# Varying a minibinder against an Actinomycetota response regulatory protein

The target is a response regulatory domain-containing protein from Actinomycetota.

Target sequence: MSTPSSPGLRVLVFSHRAQVRESILTAVGRRPAPDLGRVTYVEASTVAEVIGEMDSGEIDLAILDGEAQPTGGMGLCRQLKLEITACPPIVVAVRRKDDRWLATWSQADGVLVHPLDPLAAAETVADVARSARVPTVRG

Starting minibinder: DTREERFLINMIKLVAELLASAYKNGMSEERILEIYALYIGGVSKKIVEKAIKEVKDPEQKRVLKLYFEKFLKAKNQ

In silico complex, binder last:
Amino acid sequence: MSTPSSPGLRVLVFSHRAQVRESILTAVGRRPAPDLGRVTYVEASTVAEVIGEMDSGEIDLAILDGEAQPTGGMGLCRQLKLEITACPPIVVAVRRKDDRWLATWSQADGVLVHPLDPLAAAETVADVARSARVPTVRG
Amino acid sequence: DTREERFLINMIKLVAELLASAYKNGMSEERILEIYALYIGGVSKKIVEKAIKEVKDPEQKRVLKLYFEKFLKAKNQ
């Protein structure tokens, strides 16, 4: 176990359910694509923790459980996009494909559908991380 | 208000826009209640009431209040 380097990704994973967070971490993995470097996961189980981590400026991508409590990740996504300066890309995880219109409303940058397929999950996160939407502090 | 409380109030105001649009476009009551439950139902009544007071658009406020009351009745059966 080595400390992730500065060029690696810090990925926030939010659900009130540890089982859901674990399934996301497992499916996405520590290196979802060769060109992205290693992922350091930051887990959050409450809305306060999500806000604190997203405010820190140190999160490169967030994955939010779309059916989390007290509020689902798509509502969080929409509000985070308004409040967080240079908000990182956000992926939402949903159980049903017919919730895609809600994902569109939320302005999510990507969607994962349970049950998570590791290849599809890693590809989705990698694609989102590569997009021009990834906030990169070039300072 | 705490930062989290302010965040949730503002999020609910955005959801009120969604609920009002769904209502106007004829989405079923069952589906609108499901959306309400998912985004608002787990938030404390105090915070939801503050959000209702802050919604300026009359139709959004009316629909948010309508489903707030419907959701409370469904829980208190």
């Amino acid at each position: 176990m080595s400390t992730p380097s500065s060029p690696g990704l810090r990925v926030l994973v939010f659900s009130h359910r540890a089982q859901v967070r674990e399934s996301i971490l497992t499916a996405v993995g520590r290196r979802p694509a060769p060109d992205l470097g290693r992922v350091t996961y930051v887990e959050a189980s409450t809305v306060a923790e999500v806000i604190g981590e997203m405010d820190s400026g140190e999160i490169d991508l967030a994955i939010l459980d779309g059916e989390a409590q007290p509020t689902g990740g798509m509502g969080l996504c929409r509000q985070l996009k308004l409040e967080i300066t240079a908000c990182p890309p956000i992926v939402v995880a949903v159980r049903r494909k017919d919730d895609r219109w809600l994902a569109t409303w939320s302005q999510a940058d990507g969607v994962l559908v349970h049950p998570l397929d590791p290849l599809a999950a890693a590809e989705t996160v990698a694609d989102v991380a590569r997009s021009a939407r990834v906030p990169t502090v070039r300072g | 208000d705490t930062r989290e409380e302010r965040f949730l109030i503002n999020m609910i105001k955005l959801v009120a826009e969604l609920l009002a649009s769904a209502y106007k476009n004829g989405m079923s009551e069952e589906r609108i209640l499901e959306i309400y439950a998912l985004y608002i139902g787990g938030v404390s009544k105090k915070i939801v009431e503050k959000a209702i007071k802050e919604v300026k658009d009359p139709e959004q406020k009316r629909v948010l209040k309508l489903y707030f009351e419907k959701f409370l009745k469904a829980k208190n059966q």

All structures here are computed, and the effect of each mutation is inferred from those predictions rather than measured.

## F7Y

The binder's F7, in helix 1, packs against the target's V47, I51, L76, Q79, L80 and E83. What happens when its ring gains a hydroxyl?

F7Y is predicted to weaken binding. Tyrosine loses V47 and L76, and the binder's R3 gives up its salt bridge to the target's E83. This largely nonpolar pocket probably accommodates a hydroxyl poorly.

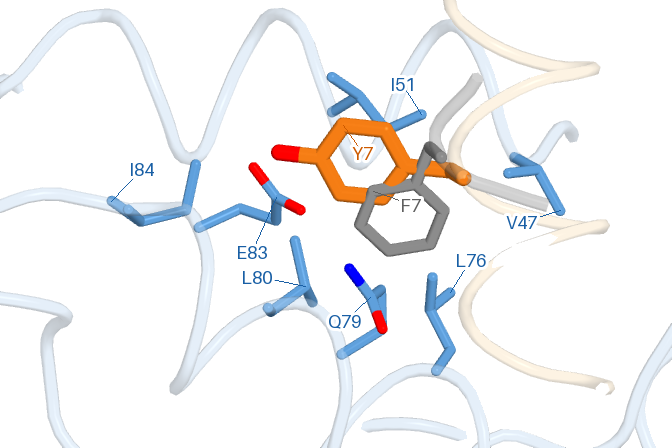
F7Y beside target V47, I51, L76 and L80, with the old side chain gray, the new one orange and target residues blue. Each close-up shows one of several predicted models, with close polar atoms joined by dashes; the description keeps to bonds found in a majority of the models.

## L8E, L14I and Y39H

In helix 1, L8 grazes the target's V47 and T71, while L14 rests on R78, Q79 and L82. In helix 2, Y39 covers G72, M74 and G75 and makes a backbone hydrogen bond to T71. How does replacing all three play out?

Computed binding goes down sharply. E8 only brushes P70, I14 shifts to R78 and W105, and H39 trades the T71 bond for one to G75's backbone. Swapping hydrophobic surface for polar groups may be costly, but no single mutation can be blamed.

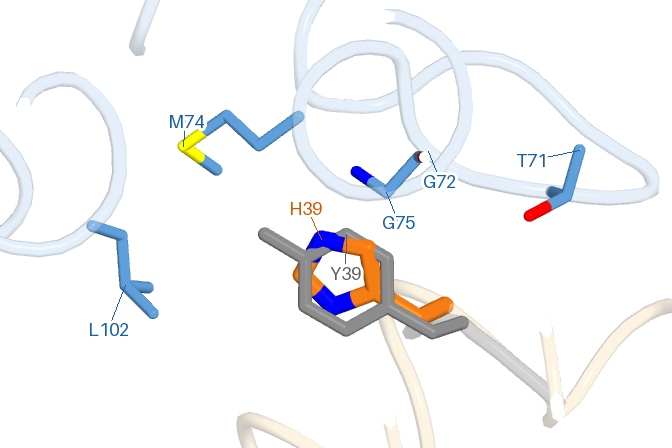
Y39H near target T71, G72, M74 and G75.

## E4A

The binder's E4 lies against the target's V47, A48 and I51. What does trimming it to alanine do?

Predicted binding is essentially unchanged. A4 touches only A48, suggesting that the glutamate's extra reach contributes little. The starting design remains the current lead.

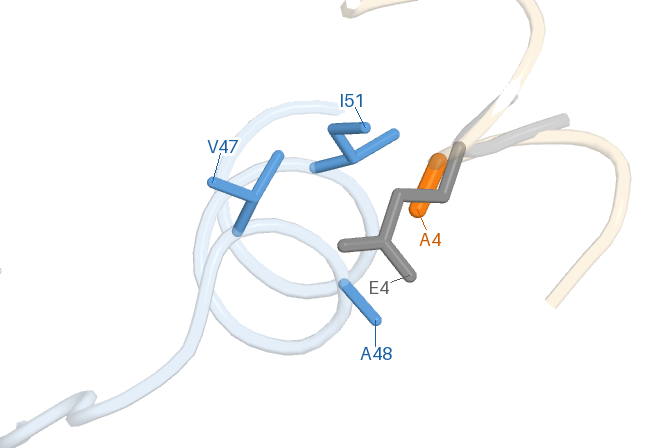
E4A beside target V47, A48 and I51.

## M27V

M27, in the loop after helix 1, leans on the target's W101. How does a shorter, branched valine compare?

Expected affinity stays about level. V27 makes no lasting contact, and the binder's L18 also slips off W101, so these contacts seem dispensable here. The mutation is not kept.

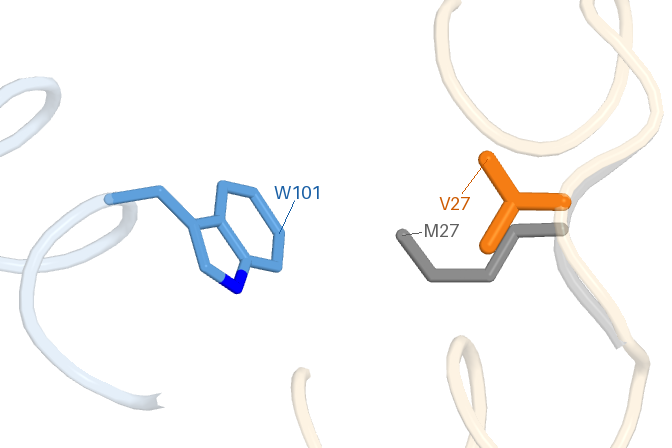
M27V near target W101.

## F7E

What if glutamate replaces F7 in the target's pocket around I51, L76 and L80?

This variant is predicted to diminish binding drastically, and it has no reliable bound arrangement from which to read contacts. Burying a negative charge among nonpolar side chains, close to the target's acidic E83, is a plausible cause.

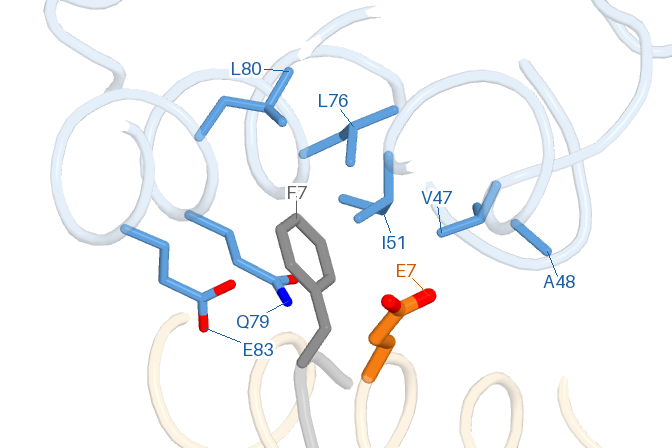
F7E with target V47, I51, L76, L80 and E83.

## N10T

The binder's N10, in helix 1, hydrogen bonds to the target's E83. How does threonine fare there?

N10T is expected to reduce affinity. T10 rests on Q79 instead of bonding to E83, and the binder's L14 loses Q79. Threonine may be too short to reach the carboxylate, and its branching is generally awkward in a helix.

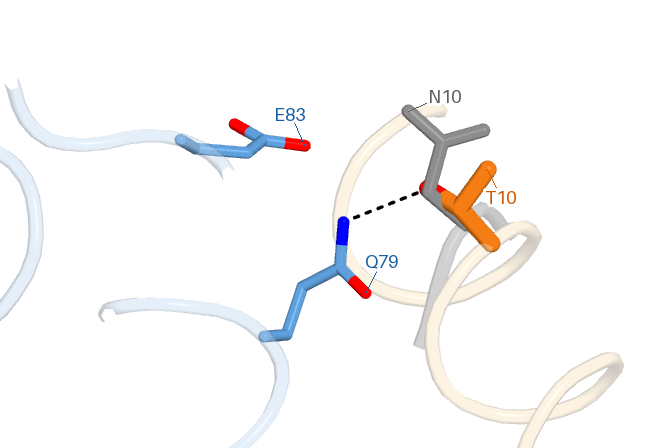
N10T near target Q79 and E83.

## L8I, N10V and L38V

L8 skims the target's V47 and T71, and N10 bonds to E83. L38, in helix 2, packs on E67 and forms a backbone-to-backbone hydrogen bond with G72. What do three β-branched replacements do?

Together they are predicted to weaken binding severely. I8 meets T71, V10 meets Q79, and V38 retains E67, but the hydrogen bonds to E83 and G72 both disappear. Those losses or helix strain could be responsible, though the mutations' effects cannot be separated.

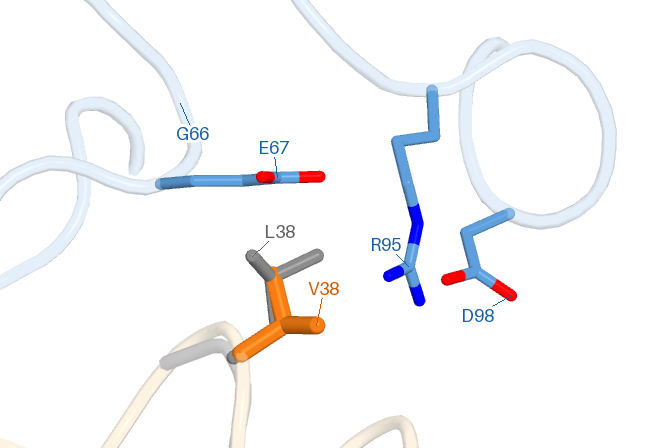
L38V near target G66, E67, R95 and D98, with the old binder overlaid on the new pose.

## V43I

V43, in the loop after helix 2, makes only glancing contact with the target's P70. What difference does one more carbon make?

V43I is predicted to boost binding. Isoleucine settles against P70 and T71, and the binder's Y39 picks up L102. The longer side chain likely closes a small gap against this target loop. This variant becomes the current lead.

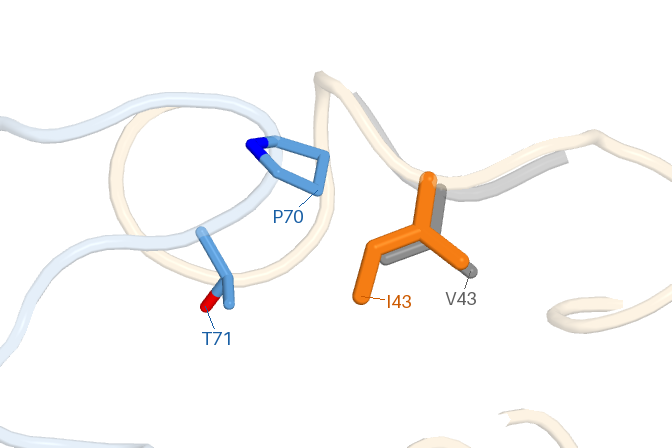
V43I beside target P70 and T71.

## R3Y

Near the start of helix 1, R3 lies along the target's I51 and forms salt bridges with D55 and E83. How does tyrosine compare?

Computed binding goes down relative to the current lead. Y3 keeps I51 and hydrogen bonds to E83, but both salt bridges are gone. A neutral hydroxyl is probably a poor substitute for positive charge beside this acidic pair.

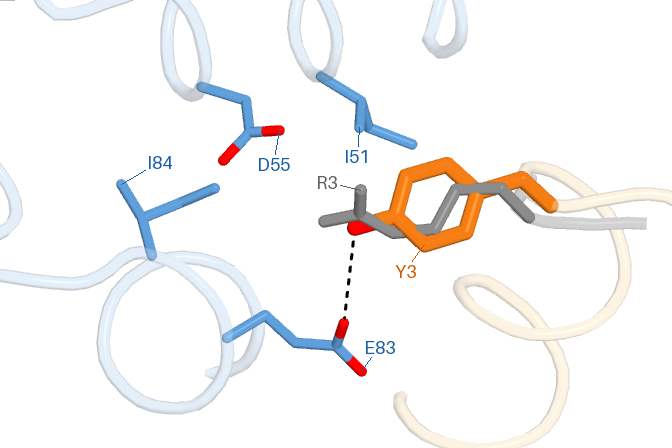
R3Y with target I51, D55 and E83.

## A74L

The binder's A74, in helix 4, has no consistent contact with the target. What comes of enlarging it to leucine?

Predicted affinity hardly moves. L74 also stays clear of the target, which likely explains the indifference. Alanine is retained.

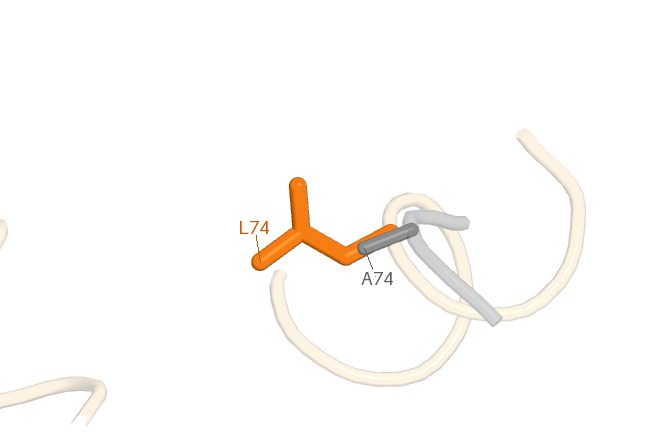
A74L, with no target residue near enough to show.

## L14A

In the current lead, L14 packs against the target's Q79 and L82. What happens when it shrinks to alanine?

Computed binding holds roughly steady. A14 just grazes R78, Q79 and W105, while the binder's V15 reaches W105 and N10 bonds to E83. These neighbors may compensate, or the leucine may simply add little. The current lead keeps L14.

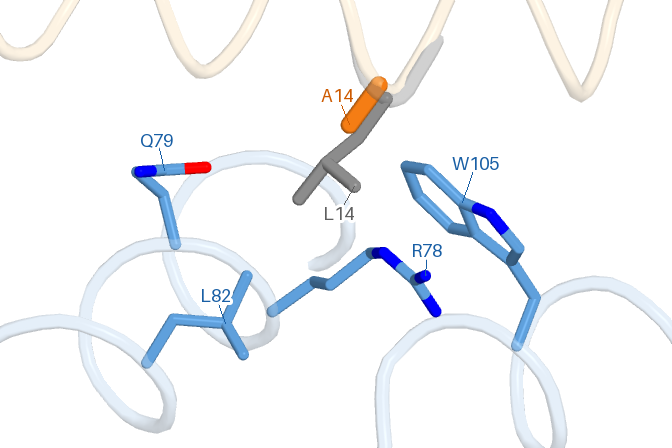
L14A near target R78, Q79, L82 and W105.

## F7S

F7 still spans the target's V47, I51, L76, Q79, L80 and E83. What does a small, uncharged serine do in its place?

F7S is expected to reduce affinity greatly, and no dependable binding pose emerges. Serine presumably leaves the pocket empty. Alongside F7E, this suggests the site needs nonpolar bulk, and that avoiding charge is not enough.

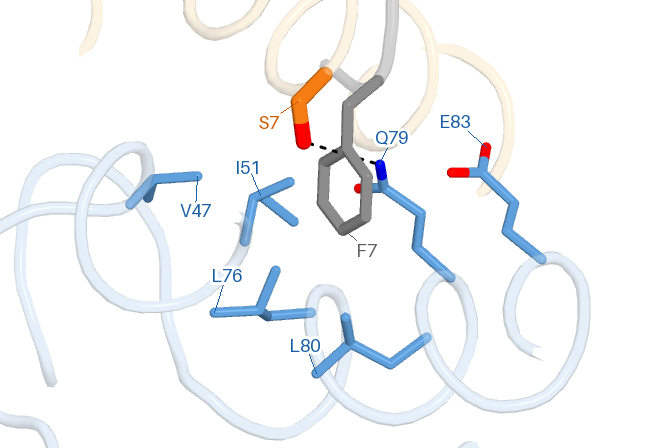
F7S with target V47, I51, L76 and L80.

## D1M, A22V and V55I

D1 is at the binder's N-terminus, A22 is late in helix 1, and V55 is in a loop. None steadily touches the target. What follows from making all three more hydrophobic?

The combination is predicted to strengthen binding. V22 now packs on the target's W101, while M1 and I55 stay out of contact. The binder's R31 also moves away from the like-charged target R96, though I43 loses P70. Covering W101 is a plausible contributor, but A22V is not tested alone. All three mutations enter the current lead.

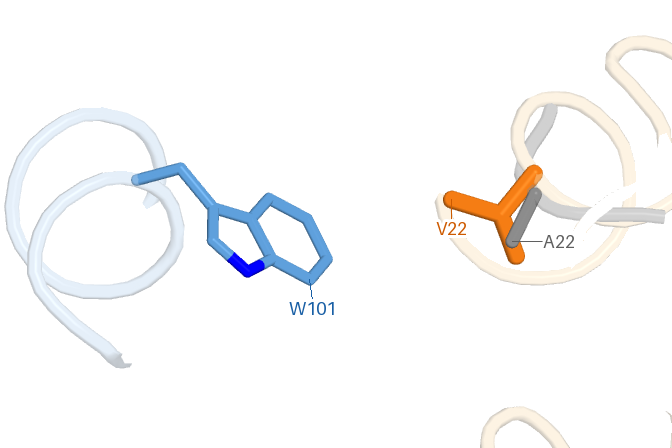
A22V beside target W101.

## L18D

The binder's L18, in helix 1, sits against the target's W105. How does aspartate fare at this spot?

Computed binding goes down steeply. D18 forms a salt bridge with R78 and still touches W105, but the binder's M11 loses L76 and Y39 loses G72. The new ion pair probably cannot repay the cost of stripping water from a carboxylate and removing leucine from the tryptophan's surface.

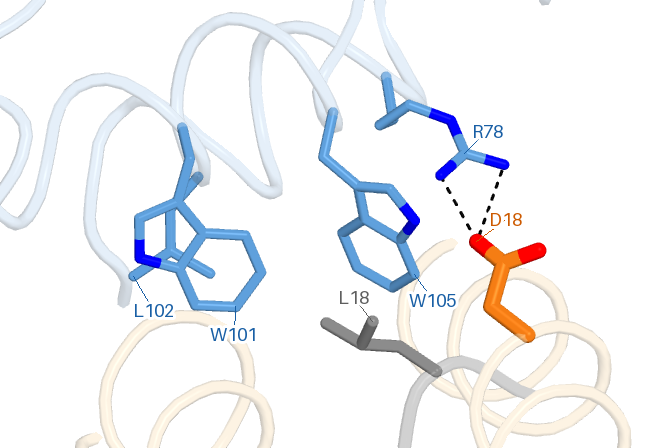
L18D with target R78, W101, L102 and W105.

## Y39L

Y39 lies across the target's G72, M74 and G75, with its backbone bonded to T71. What changes with leucine?

Y39L is expected to enhance affinity. L39 preserves the T71 bond and packs on W105 instead. The binder's E34 gains a salt bridge to R96, and G42 gains a backbone hydrogen bond with P70, although R31 is again close to R96. The smaller, nonpolar side chain may let helix 2 seat more snugly. Y39L joins the current lead.

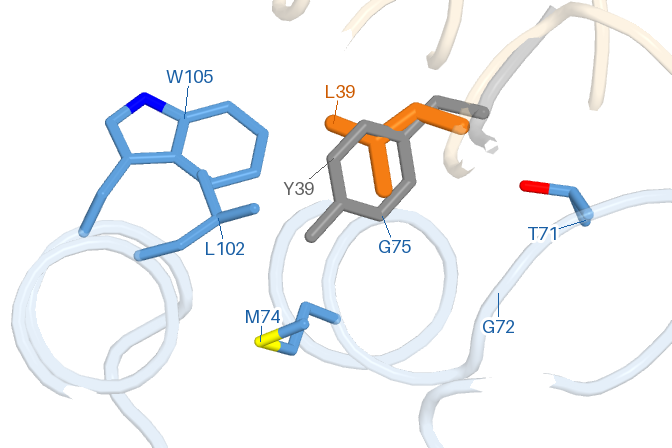
Y39L among target T71, G72, M74, G75 and W105.

## F7M

In the current lead, F7 contacts the target's I51, L76, Q79, L80 and E83. How does flexible, nonpolar methionine compare?

The swap is predicted to diminish binding, despite new contacts elsewhere. M7 keeps the same partners except L76, which tyrosine also misses. Hydrophobicity alone seems insufficient, and the phenyl ring's shape likely matters too.

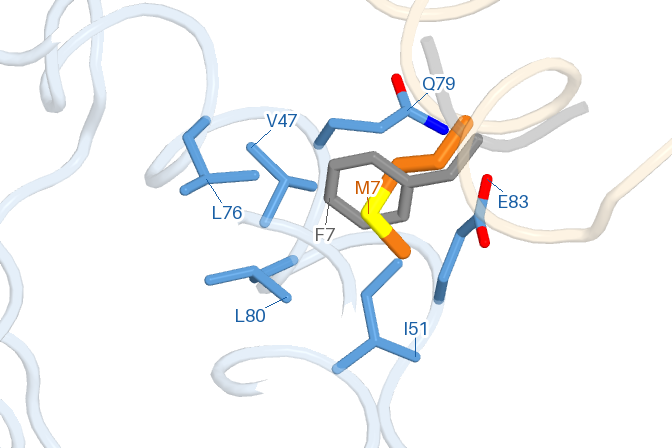
F7M with target I51, L76, Q79 and L80.

## M11S

One helical turn from F7, M11 stretches across the target's T71, G75, L76 and Q79. What is the effect of serine here?

Expected affinity falls. S11 reaches only Q79, and the binder's L8 takes up contact with T71. Methionine's long, nonpolar chain probably fills space over G75 that serine leaves open.

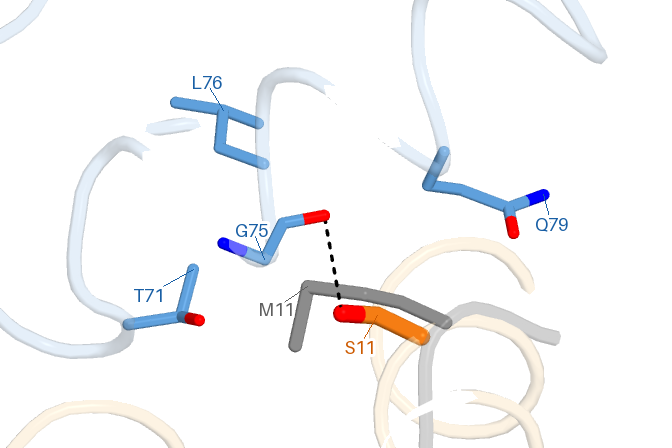
M11S near target T71, G75, L76 and Q79.

## E4V, M11Y and L18W

Along helix 1, E4 touches the target's V47 and A48, M11 covers T71, G75, L76 and Q79, and L18 meets W101 and W105. How do a valine and two aromatic residues perform?

This variant is predicted to weaken binding substantially. V4 loses V47 and Y11 loses L76, while W18 retains both tryptophans. On helix 2, the salt bridges from R31 to the target's D99 and from E34 to R96 vanish. The larger rings may displace that helix, but the individual effects are unresolved.

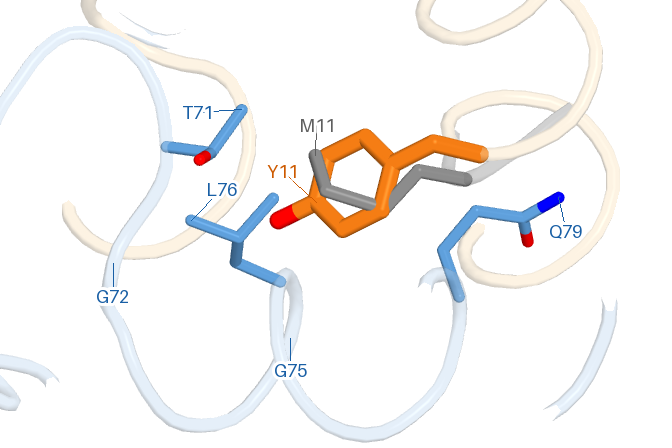
M11Y with target T71, G72, G75, L76 and Q79.

## What this target wants from a binder

The best design overall carries D1M, A22V, Y39L, V43I and V55I. It is predicted to bind far more strongly than the starting design, with a confidently modelled interface.

Final sequence: MTREERFLINMIKLVAELLASVYKNGMSEERILEIYALLIGGISKKIVEKAIKEIKDPEQKRVLKLYFEKFLKAKNQ

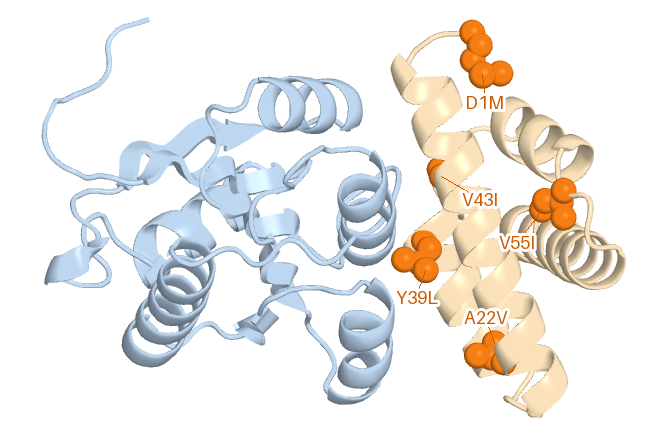
The final complex, with the target pale blue, the binder pale orange and the side chains that differ from the start as orange spheres.

The predictions favor a nonpolar stripe along the binder's helix 1. Phenylalanine at 7 fits the target's I51, L76 and L80 better than any replacement tried. Long, flexible methionine suits position 11 over G75, and leucine suits position 18 beside W101 and W105. Valine at 22 extends the stripe onto W101, though its benefit is seen only alongside other mutations.

Farther along the binder, the models prefer leucine at 39 against W105 and isoleucine at 43 against P70 and T71. Backbone hydrogen bonds from binder positions 38, 39 and 42 also hold this target loop.

The favored polar residues complement the target's charges: arginine at 3 for D55 and E83, and asparagine over threonine at 10, although its bond to E83 comes and goes. The binder's R31 and E34 pair with D99 and R96 in the final model, but neither is tested directly. Positions 4, 14, 27 and 74 each tolerate the single substitution tried.

The predictions argue against small or polar residues at 7 and 11, losing the charge at 3, and an acid at 18, even one that makes a salt bridge. Combinations with bulky aromatics at 11 and 18, or β-branched residues at 8, 10 and 38, are also disfavored.